The starting design is a nanobody that sits against the helices and a connecting loop of its target, the exodeoxyribonuclease 7 small subunit from Microbacteriaceae. All structures here are computed, and every effect on binding is a model's judgement of the predicted interface, not a measurement.

Target: MASTPSTSRVSPGDAPTAGASTAGVSELSYEQARDELIRVVNDLEQGSSTLEQSLALWERGEALARRCEEWLIGAKARLDAARSASLSAANPGA

Starting design: QVQLVESGGGSVQAGGSLRLSCAASGQTSNIRMMGWFRQAPGKEREGVAALRIKKGKTYYADSVKGRFTVSLDNAKNTVYLQMNSLKPEDTALYYCAALALVPLSNGLYAFKTYWGQGTQVTVSA

The predicted pose of the binder on its target:
């Protein structure tokens, strides 16, 4: 496979095999992902010149939104765990 | 919540034509873009054509430009893909997808992608 045809590989999913459109998203803080998501939405709304550019923005936007949701779910889980630990400490059974 | 239903797939000889339909139902007001994707056995899914709902702007992969036409029936929330001059290389499972921007309480949008189940297109030499 010396070179790939200029085909778009837009596939919102777990495995960003092409890598470029979702590169680094898993490393972003909530605020970083939020700020980039705002830019991606603006870029998508202004219209891209090619199908590939449009679909890359689509794929990256979905990855960023999922990253923001991961942060929110994780924060909720930490709050729930802290609340459970506090209740156990306040009511020690033995 | 959006459901997408594709139809119109089938078998044709090279040089033939098919028209695919994708009907969107449910909470369709936030859909901003709809597109057609395809996946041949053993290959990655690739974008074929897309349409922005509001402005009607269309986009095509180079491999189908001039042969395929995407269009929208606004009243029915249905997107069509007219496929002309079909080649064996166009053989694939064709999926419809919709991109919705769903507003969140914090002023941001969630990107939500909805997928149809696919319709088979087979082009014999």
């Amino acid at each position: 496979m010396a070179s790939t045809p200029s085909t778009s590989r837009v596939s919102p999913g777990d495995a960003p095999t092409a890598g470029a459109s979702t590169a680094g998203v898993s490393e972003l803080s909530y605020e970083q992902a939020r700020d980039e998501l705002i830019r991606v939405v603006n870029d998508l709304e202004q219209g891209s010149s090619t199908l590939e550019q449009s679909l890359a923005l689509w794929e990256r936007g979905e990855a960023l939104a999922r990253r923001c949701e991961e942060w929110l779910i994780g924060a909720k889980a930490r709050l729930d765990a802290a609340r459970s630990a506090s209740l156990s400490a306040a009511n020690p059974g033995a | 919540q959006v459901q997408l239903v594709e139809s119109g797939g089938g078998s044709v000889q090279a040089g033939g034509s098919l028209r695919l339909s994708c009907a969107a139902s449910g909470q369709t007001s936030n859909i901003r873009m709809m597109g057609w994707f395809r996946q041949a056995p053993g290959k990655e899914r690739e974008g074929v054509a897309a349409l922005r709902i509001k402005k009607g702007k269309t986009y095509y992969a180079d491999s189908v430009k001039g042969r395929f036409t995407v269009s929208l029936d606004n009243a029915k929330n249905t997107v069509y893909l007219q496929m002309n001059s079909l080649k064996p290389e166009d053989t694939a499972l064709y999926y419809c997808a919709a991109l919705a921007l769903v507003p969140l309480s914090n002023g941001l949008y969630a990107f939500k992608t909805y997928w149809g189940q696919g319709t088979q297109v087979t082009v014999s030499a």

Numbering runs sequentially along each chain, without an antibody scheme. The binder's M33, F37, A97, L99 and T113 gather around target W58, while F111 lies against target L37, V41, L44, G61 and E62. Binder K57 and Y59 meet the target's S48 to L51 stretch, and R32 forms a salt bridge with target E45.

The first variant replaces A to G at position 50, R to N at 52, K to E at 57 and L to V at 99. A50 grazes target L51, R52 grazes L44 and E45, K57 hydrogen-bonds to the S48 backbone, and L99 rests on W58. The variant is predicted to bind worse. It has no reliable placement, so no single cause can be assigned.

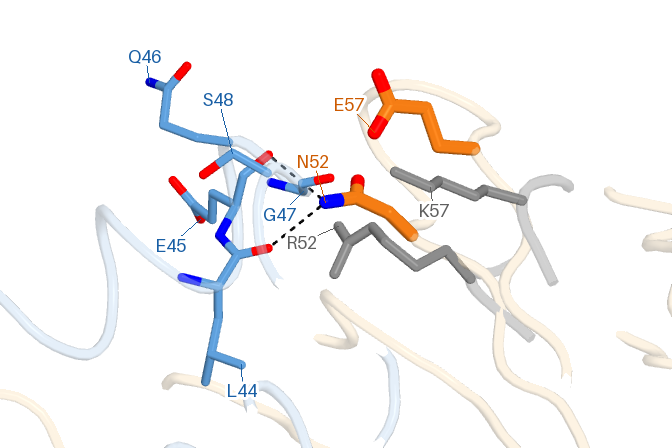
R to N at 52 and K to E at 57 near target L44 to S48, with old side chains gray, new ones orange and target residues blue. These views use one predicted model apiece and draw its polar contacts as dashes; only those that persist from model to model count as bonds in the text.

Next come A to T at position 110 and K to Q at 112, CDR3 residues without lasting target contact. The pair is predicted to improve binding and enters the running best. Neither new residue holds a contact either, so the interface does not explain the gain.

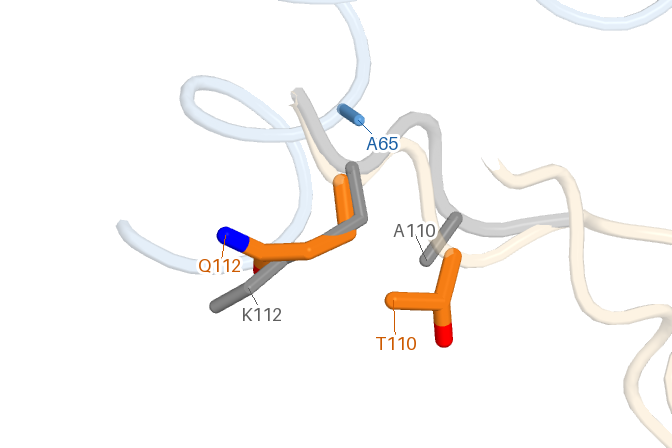
A to T at 110 and K to Q at 112, with target A65.

A to V at position 97 and Y to L at 109 alter residues lying against target W58 and V41, respectively. This variant underperforms in silico and is set aside. L109 still reaches V41, but V97 only skims W58, and binder F111 loses target A65. Branched valine may fit poorly beside the tryptophan.

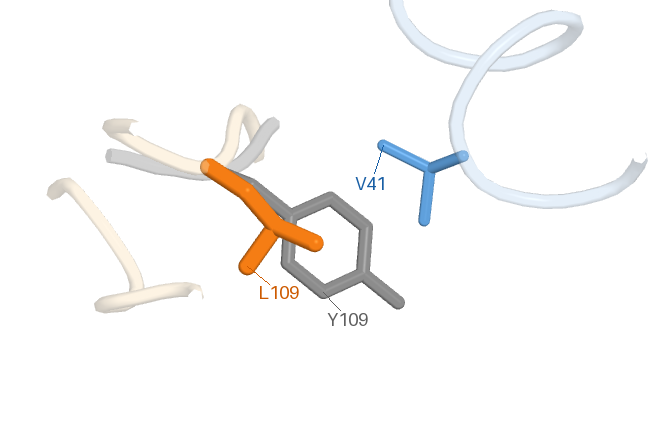
Y to L at 109, beside target V41.

F to V at position 111 comes with T to F at 113. F111 covers the target patch around L37, V41 and G61, while T113 hydrogen-bonds to W58 and E62. Binding is predicted to weaken sharply, and no dependable pose emerges. Phenylalanine cannot make threonine's hydrogen bonds, and valine may underfill the patch.

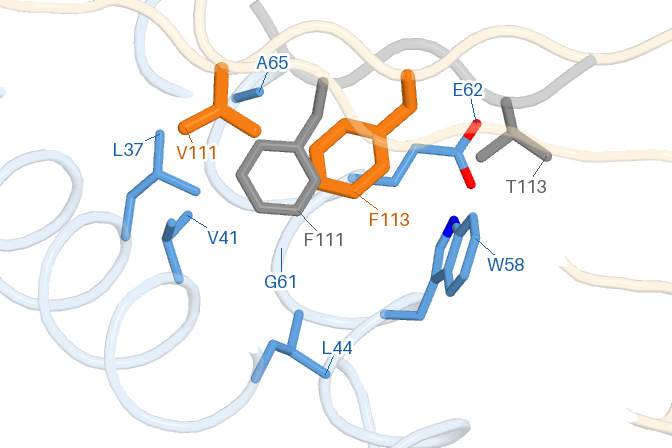
F to V at 111 and T to F at 113, with target L37, V41, W58 and E62.

A to P at position 50 and A to S at 97 change alanines that brush target L51 and sit on W58, respectively. The variant is predicted to bind far worse, with no trustworthy pose. Proline may distort the binder's strand, and serine puts a polar group into nonpolar surroundings.

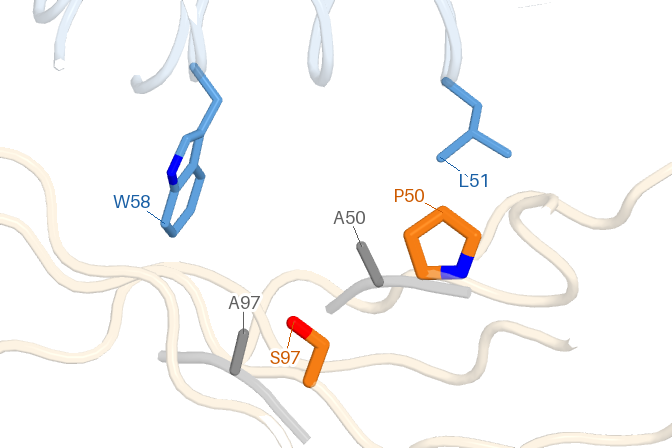
A to P at 50 and A to S at 97, with target L51 and W58.

Y to K at position 59 accompanies L to P at 99. Y59 lies along target S48 to L51, bonding to the S48 backbone, and L99 touches W58. These replacements are predicted to impair binding severely. The model cannot place the binder confidently, perhaps because proline constrains CDR3 while two packing side chains disappear.

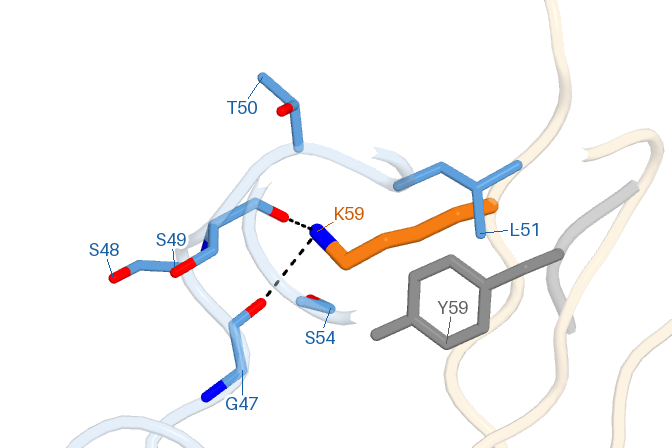
Y to K at 59, beside target G47 to L51 and S54.

The next variant has N to G at position 106, which glances off target Y30, and F to Y at 111, on the L37 and V41 patch. It underperforms badly in silico and leaves the pose uncertain. Burying a hydroxyl could be costly, though glycine may also loosen the loop.

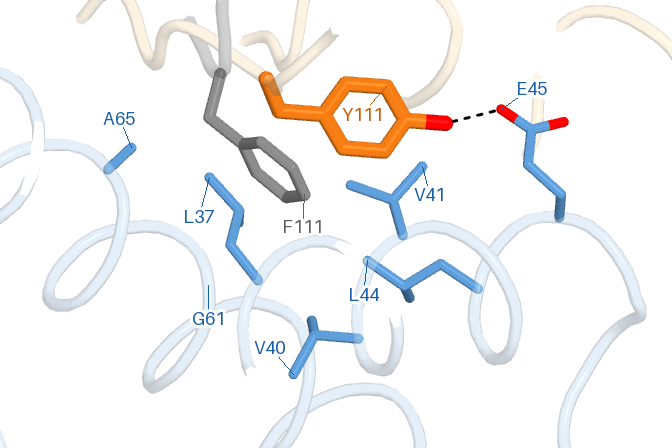
F to Y at 111, among target L37, V41, L44 and G61.

Y to S at position 59 removes the ring along target S48 to L51, and G to K at 107 changes a residue with no stable contact. Predicted binding is about unchanged, so the running best stays. S59 keeps only L51, and K107 grazes R34. Binder R52 trades its bond to the target E45 backbone for one to S54, which may offset losses here and elsewhere.

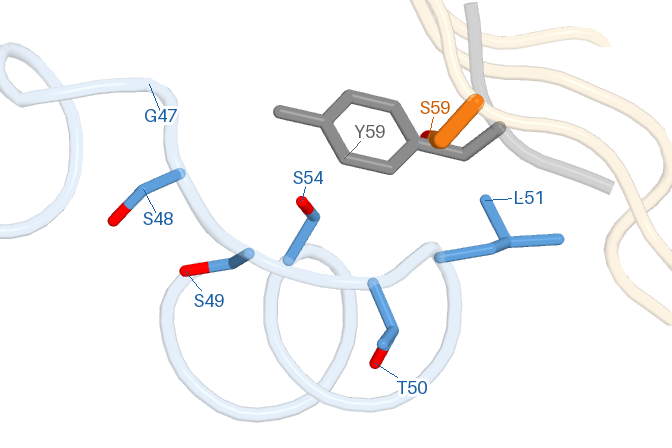
Y to S at 59, beside target G47 to L51 and S54.

L to I at position 99, on target W58, is paired with L to N at 108, on Y30, R34 and I38. The pair is predicted to diminish binding. I99 retains W58 and N108 hydrogen-bonds to Y30, but binder F111 slides from target L37 and V41 toward W58. The new bond probably fails to repay the lost hydrophobic packing.

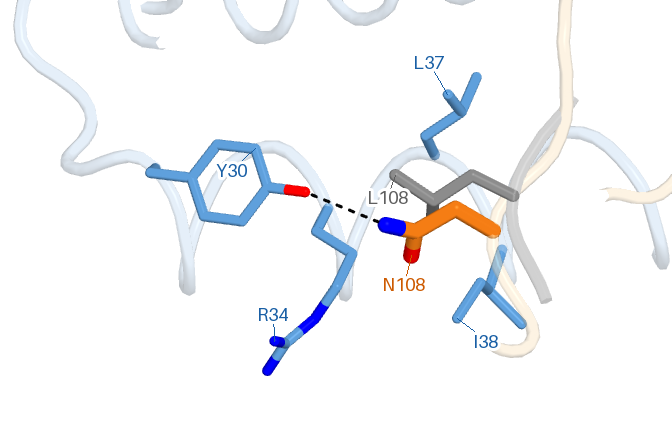
L to N at 108, with target Y30, R34, L37 and I38.

Another variant combines A to Y at position 50, Y to G at 59, L to R at 108 and F to Y at 111. The old residues touch, in order, target L51, the S48 loop, the R34 region and the V41 patch. It is predicted to bind worse. The pose shifts, with Y50 meeting target L51, S54 and W58, and Y111 bonding to the W58 backbone. G59 loses the loop and R108 makes only faint contact, which may outweigh those additions.

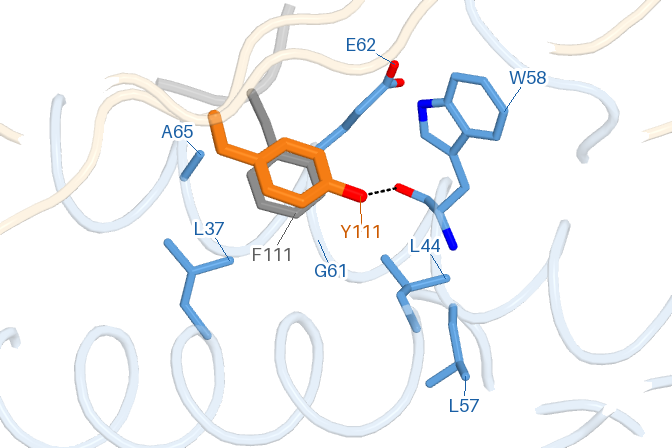
F to Y at 111, with target L37, W58, G61, E62 and A65.

R to N at position 52 returns, now with F to L at 111. R52 bonds to the target E45 backbone, and F111 spans the L37 and V41 patch. This variant outperforms in silico and becomes the running best. N52 bonds to the target L44 backbone, while L111 keeps L37, V41 and G61. Smaller side chains may let the surfaces settle together, although neither replacement is isolated. The first variant also contained N52, a reminder that one outcome need not describe every replacement in it.

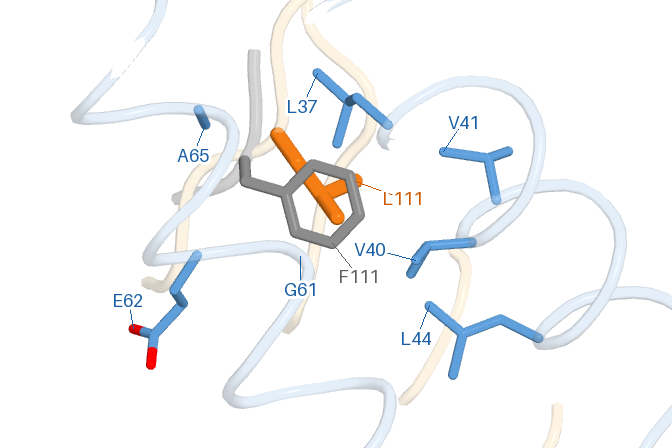
F to L at 111, among target L37, V41, L44 and G61.

I to V at position 53 alters a residue without steady contact, and K to N at 55 one resting on target Q46. Together they are predicted to weaken binding. N55 only brushes target E45 to G47, and binder T113 loses its packing against E62, so a looser fit is plausible.

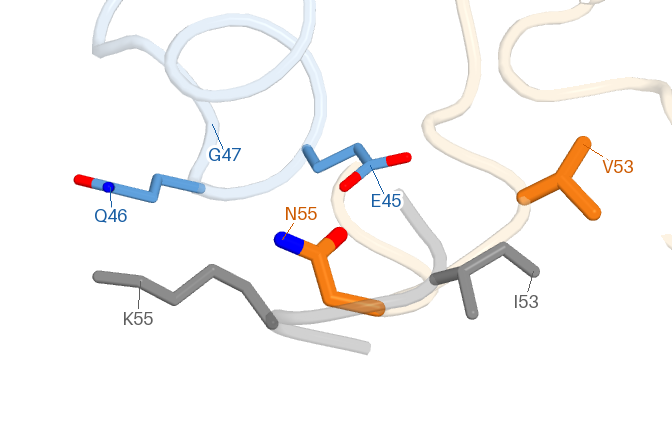
K to N at 55 and I to V at 53, near target E45, Q46 and G47.

Next are R to Y at position 32, M to V at 34, L to Y at 108 and T to F at 113. R32 pairs with target E45, M34 skims W58, L108 skims Y30 and R34, and T113 bonds to W58 and E62. The set is predicted to impair binding greatly, leaving no credible pose. Losing the salt bridge and threonine's bonds is a likely cause.

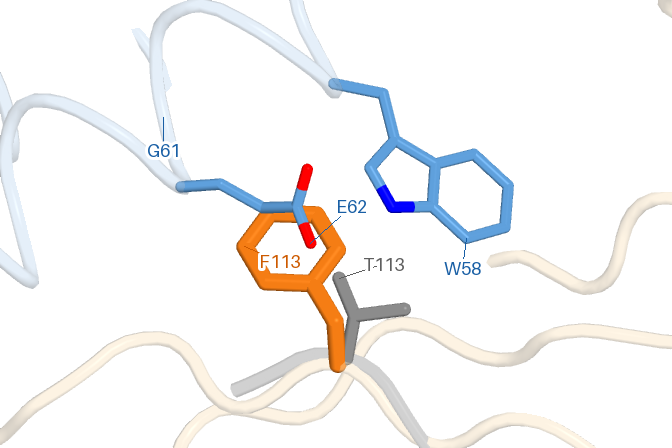
T to F at 113 near target W58, G61 and E62, with the variant laid onto the earlier design's pose.

M to R at position 33 joins N to T at 52, K to N at 55 and L to I at 108. M33 lies on target L44 and W58, N52 bonds to the L44 backbone, K55 touches Q46, and L108 grazes Y30 and R34. The variant underperforms in silico. R33 bonds to target L44 and S54, but T52 and N55 make only slight contact and I108 none that lasts. Burying arginine's charge may cost more than its bonds return.

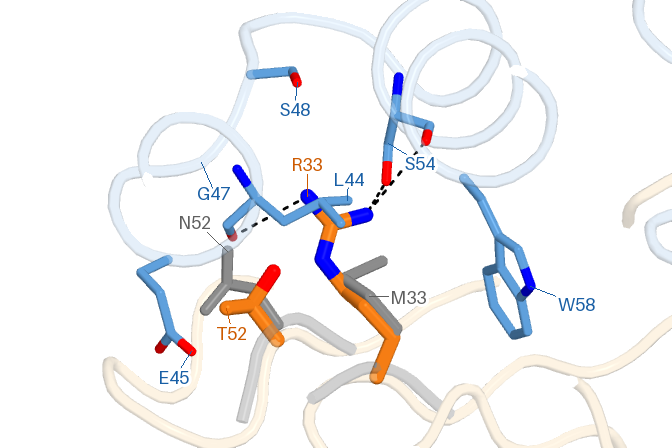
M to R at 33 and N to T at 52 near target L44, E45, S54 and W58, with the old binder laid onto the new pose.

K to N at position 55 now comes with V to I at 102, S to G at 105 and Y to F at 109. K55 touches target Q46, Y109 just reaches L37, and the other two lack steady contacts. The combination is predicted to boost binding, and all four join the running best. N55 bonds to the backbone of target E45 and Q46, and F109 nestles against L37, I38 and V41, while I102 and G105 stay out of contact. Phenylalanine likely suits that nonpolar face. N55 made no such bonds in earlier variants, so its value seems to depend on context.

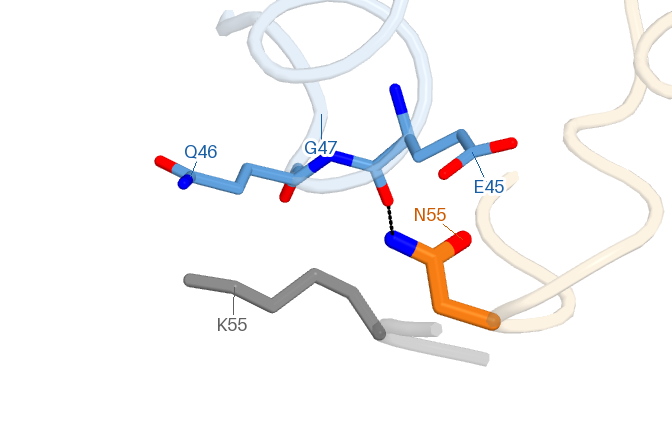
K to N at 55, beside target E45, Q46 and G47.

S to F at position 29, M to F at 34, K to R at 54 and L to G at 99 follow. S29 has no regular partner, M34 grazes target W58, K54 rests on E45, and L99 on W58. Binding is predicted to weaken. R54 gains a salt bridge with target E45, but G99 nearly loses W58, and binder F109 and L111 release V41 and L37, respectively. Lost packing probably outweighs the charge pair.

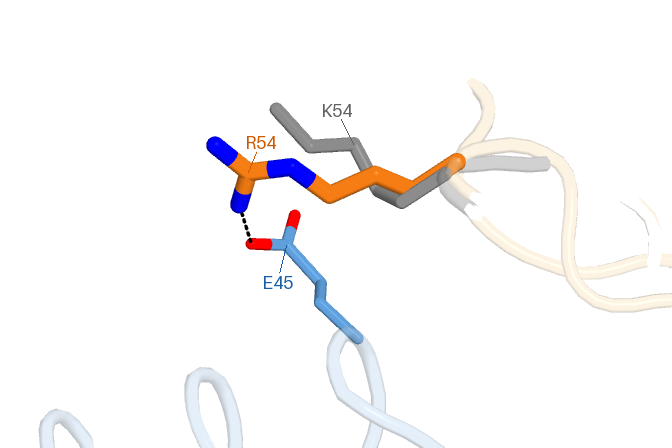
K to R at 54, beside target E45.

Y to R at position 59 and L to G at 99 replace residues on the target's S48 loop and W58, respectively. This variant is predicted to bind much worse. The pose shifts, R59 lacks the S48 bond, G99 scarcely reaches W58, and binder N52 loses its bond to target L44. Weakening both footholds probably lets the binder slip.

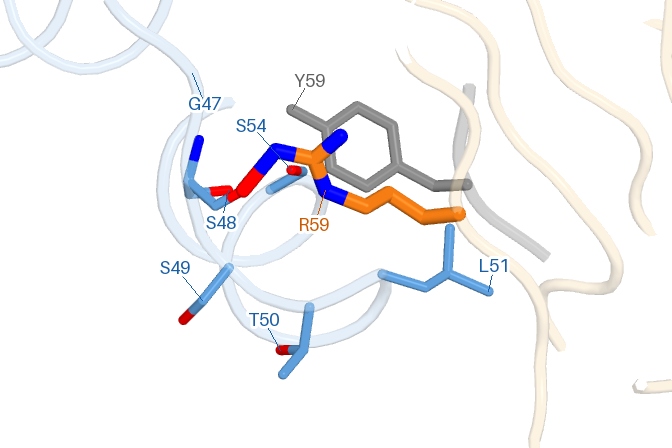
Y to R at 59, beside target G47 to L51 and S54.

The overall best carries N52, N55, I102, G105, F109, T110, L111 and Q112. It has a confidently modelled interface and is predicted to bind far better than the start.

Final design: QVQLVESGGGSVQAGGSLRLSCAASGQTSNIRMMGWFRQAPGKEREGVAALNIKNGKTYYADSVKGRFTVSLDNAKNTVYLQMNSLKPEDTALYYCAALALIPLGNGLFTLQTYWGQGTQVTVSA

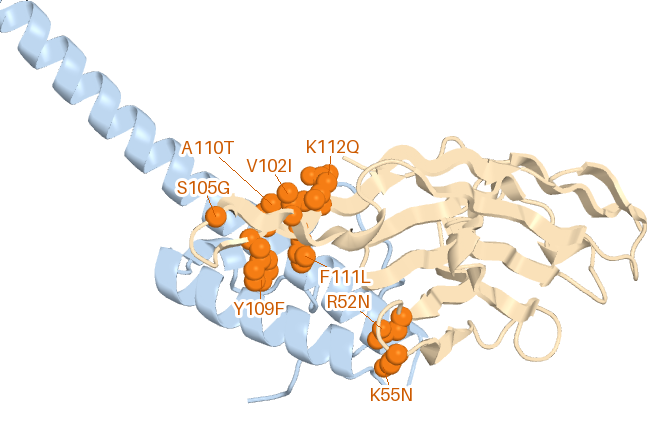
The final complex, with the target pale blue, the binder pale orange and side chains differing from the start as orange spheres.

The predictions favor nonpolar cover for the target's helices: binder F109 and L111 over target L37 and V41, and binder M33, a small A97 and L99 around target W58. Binder T113 supplies a hydroxyl for target W58 and E62. Near the target's loop they favor short amides at binder positions 52 and 55, bonding to the backbone of L44 to Q46, with binder R32 pairing with target E45. Binder K57 and Y59 hold target S48, although one variant tolerates serine at 59.

The same predictions disfavor variants that replace L99, put phenylalanine at 113, put valine or tyrosine at 111, or introduce proline at 50. Since replacements always came in groups, these are tendencies, but new polar contacts repeatedly fail to improve predicted binding when hydrophobic packing is lost alongside them.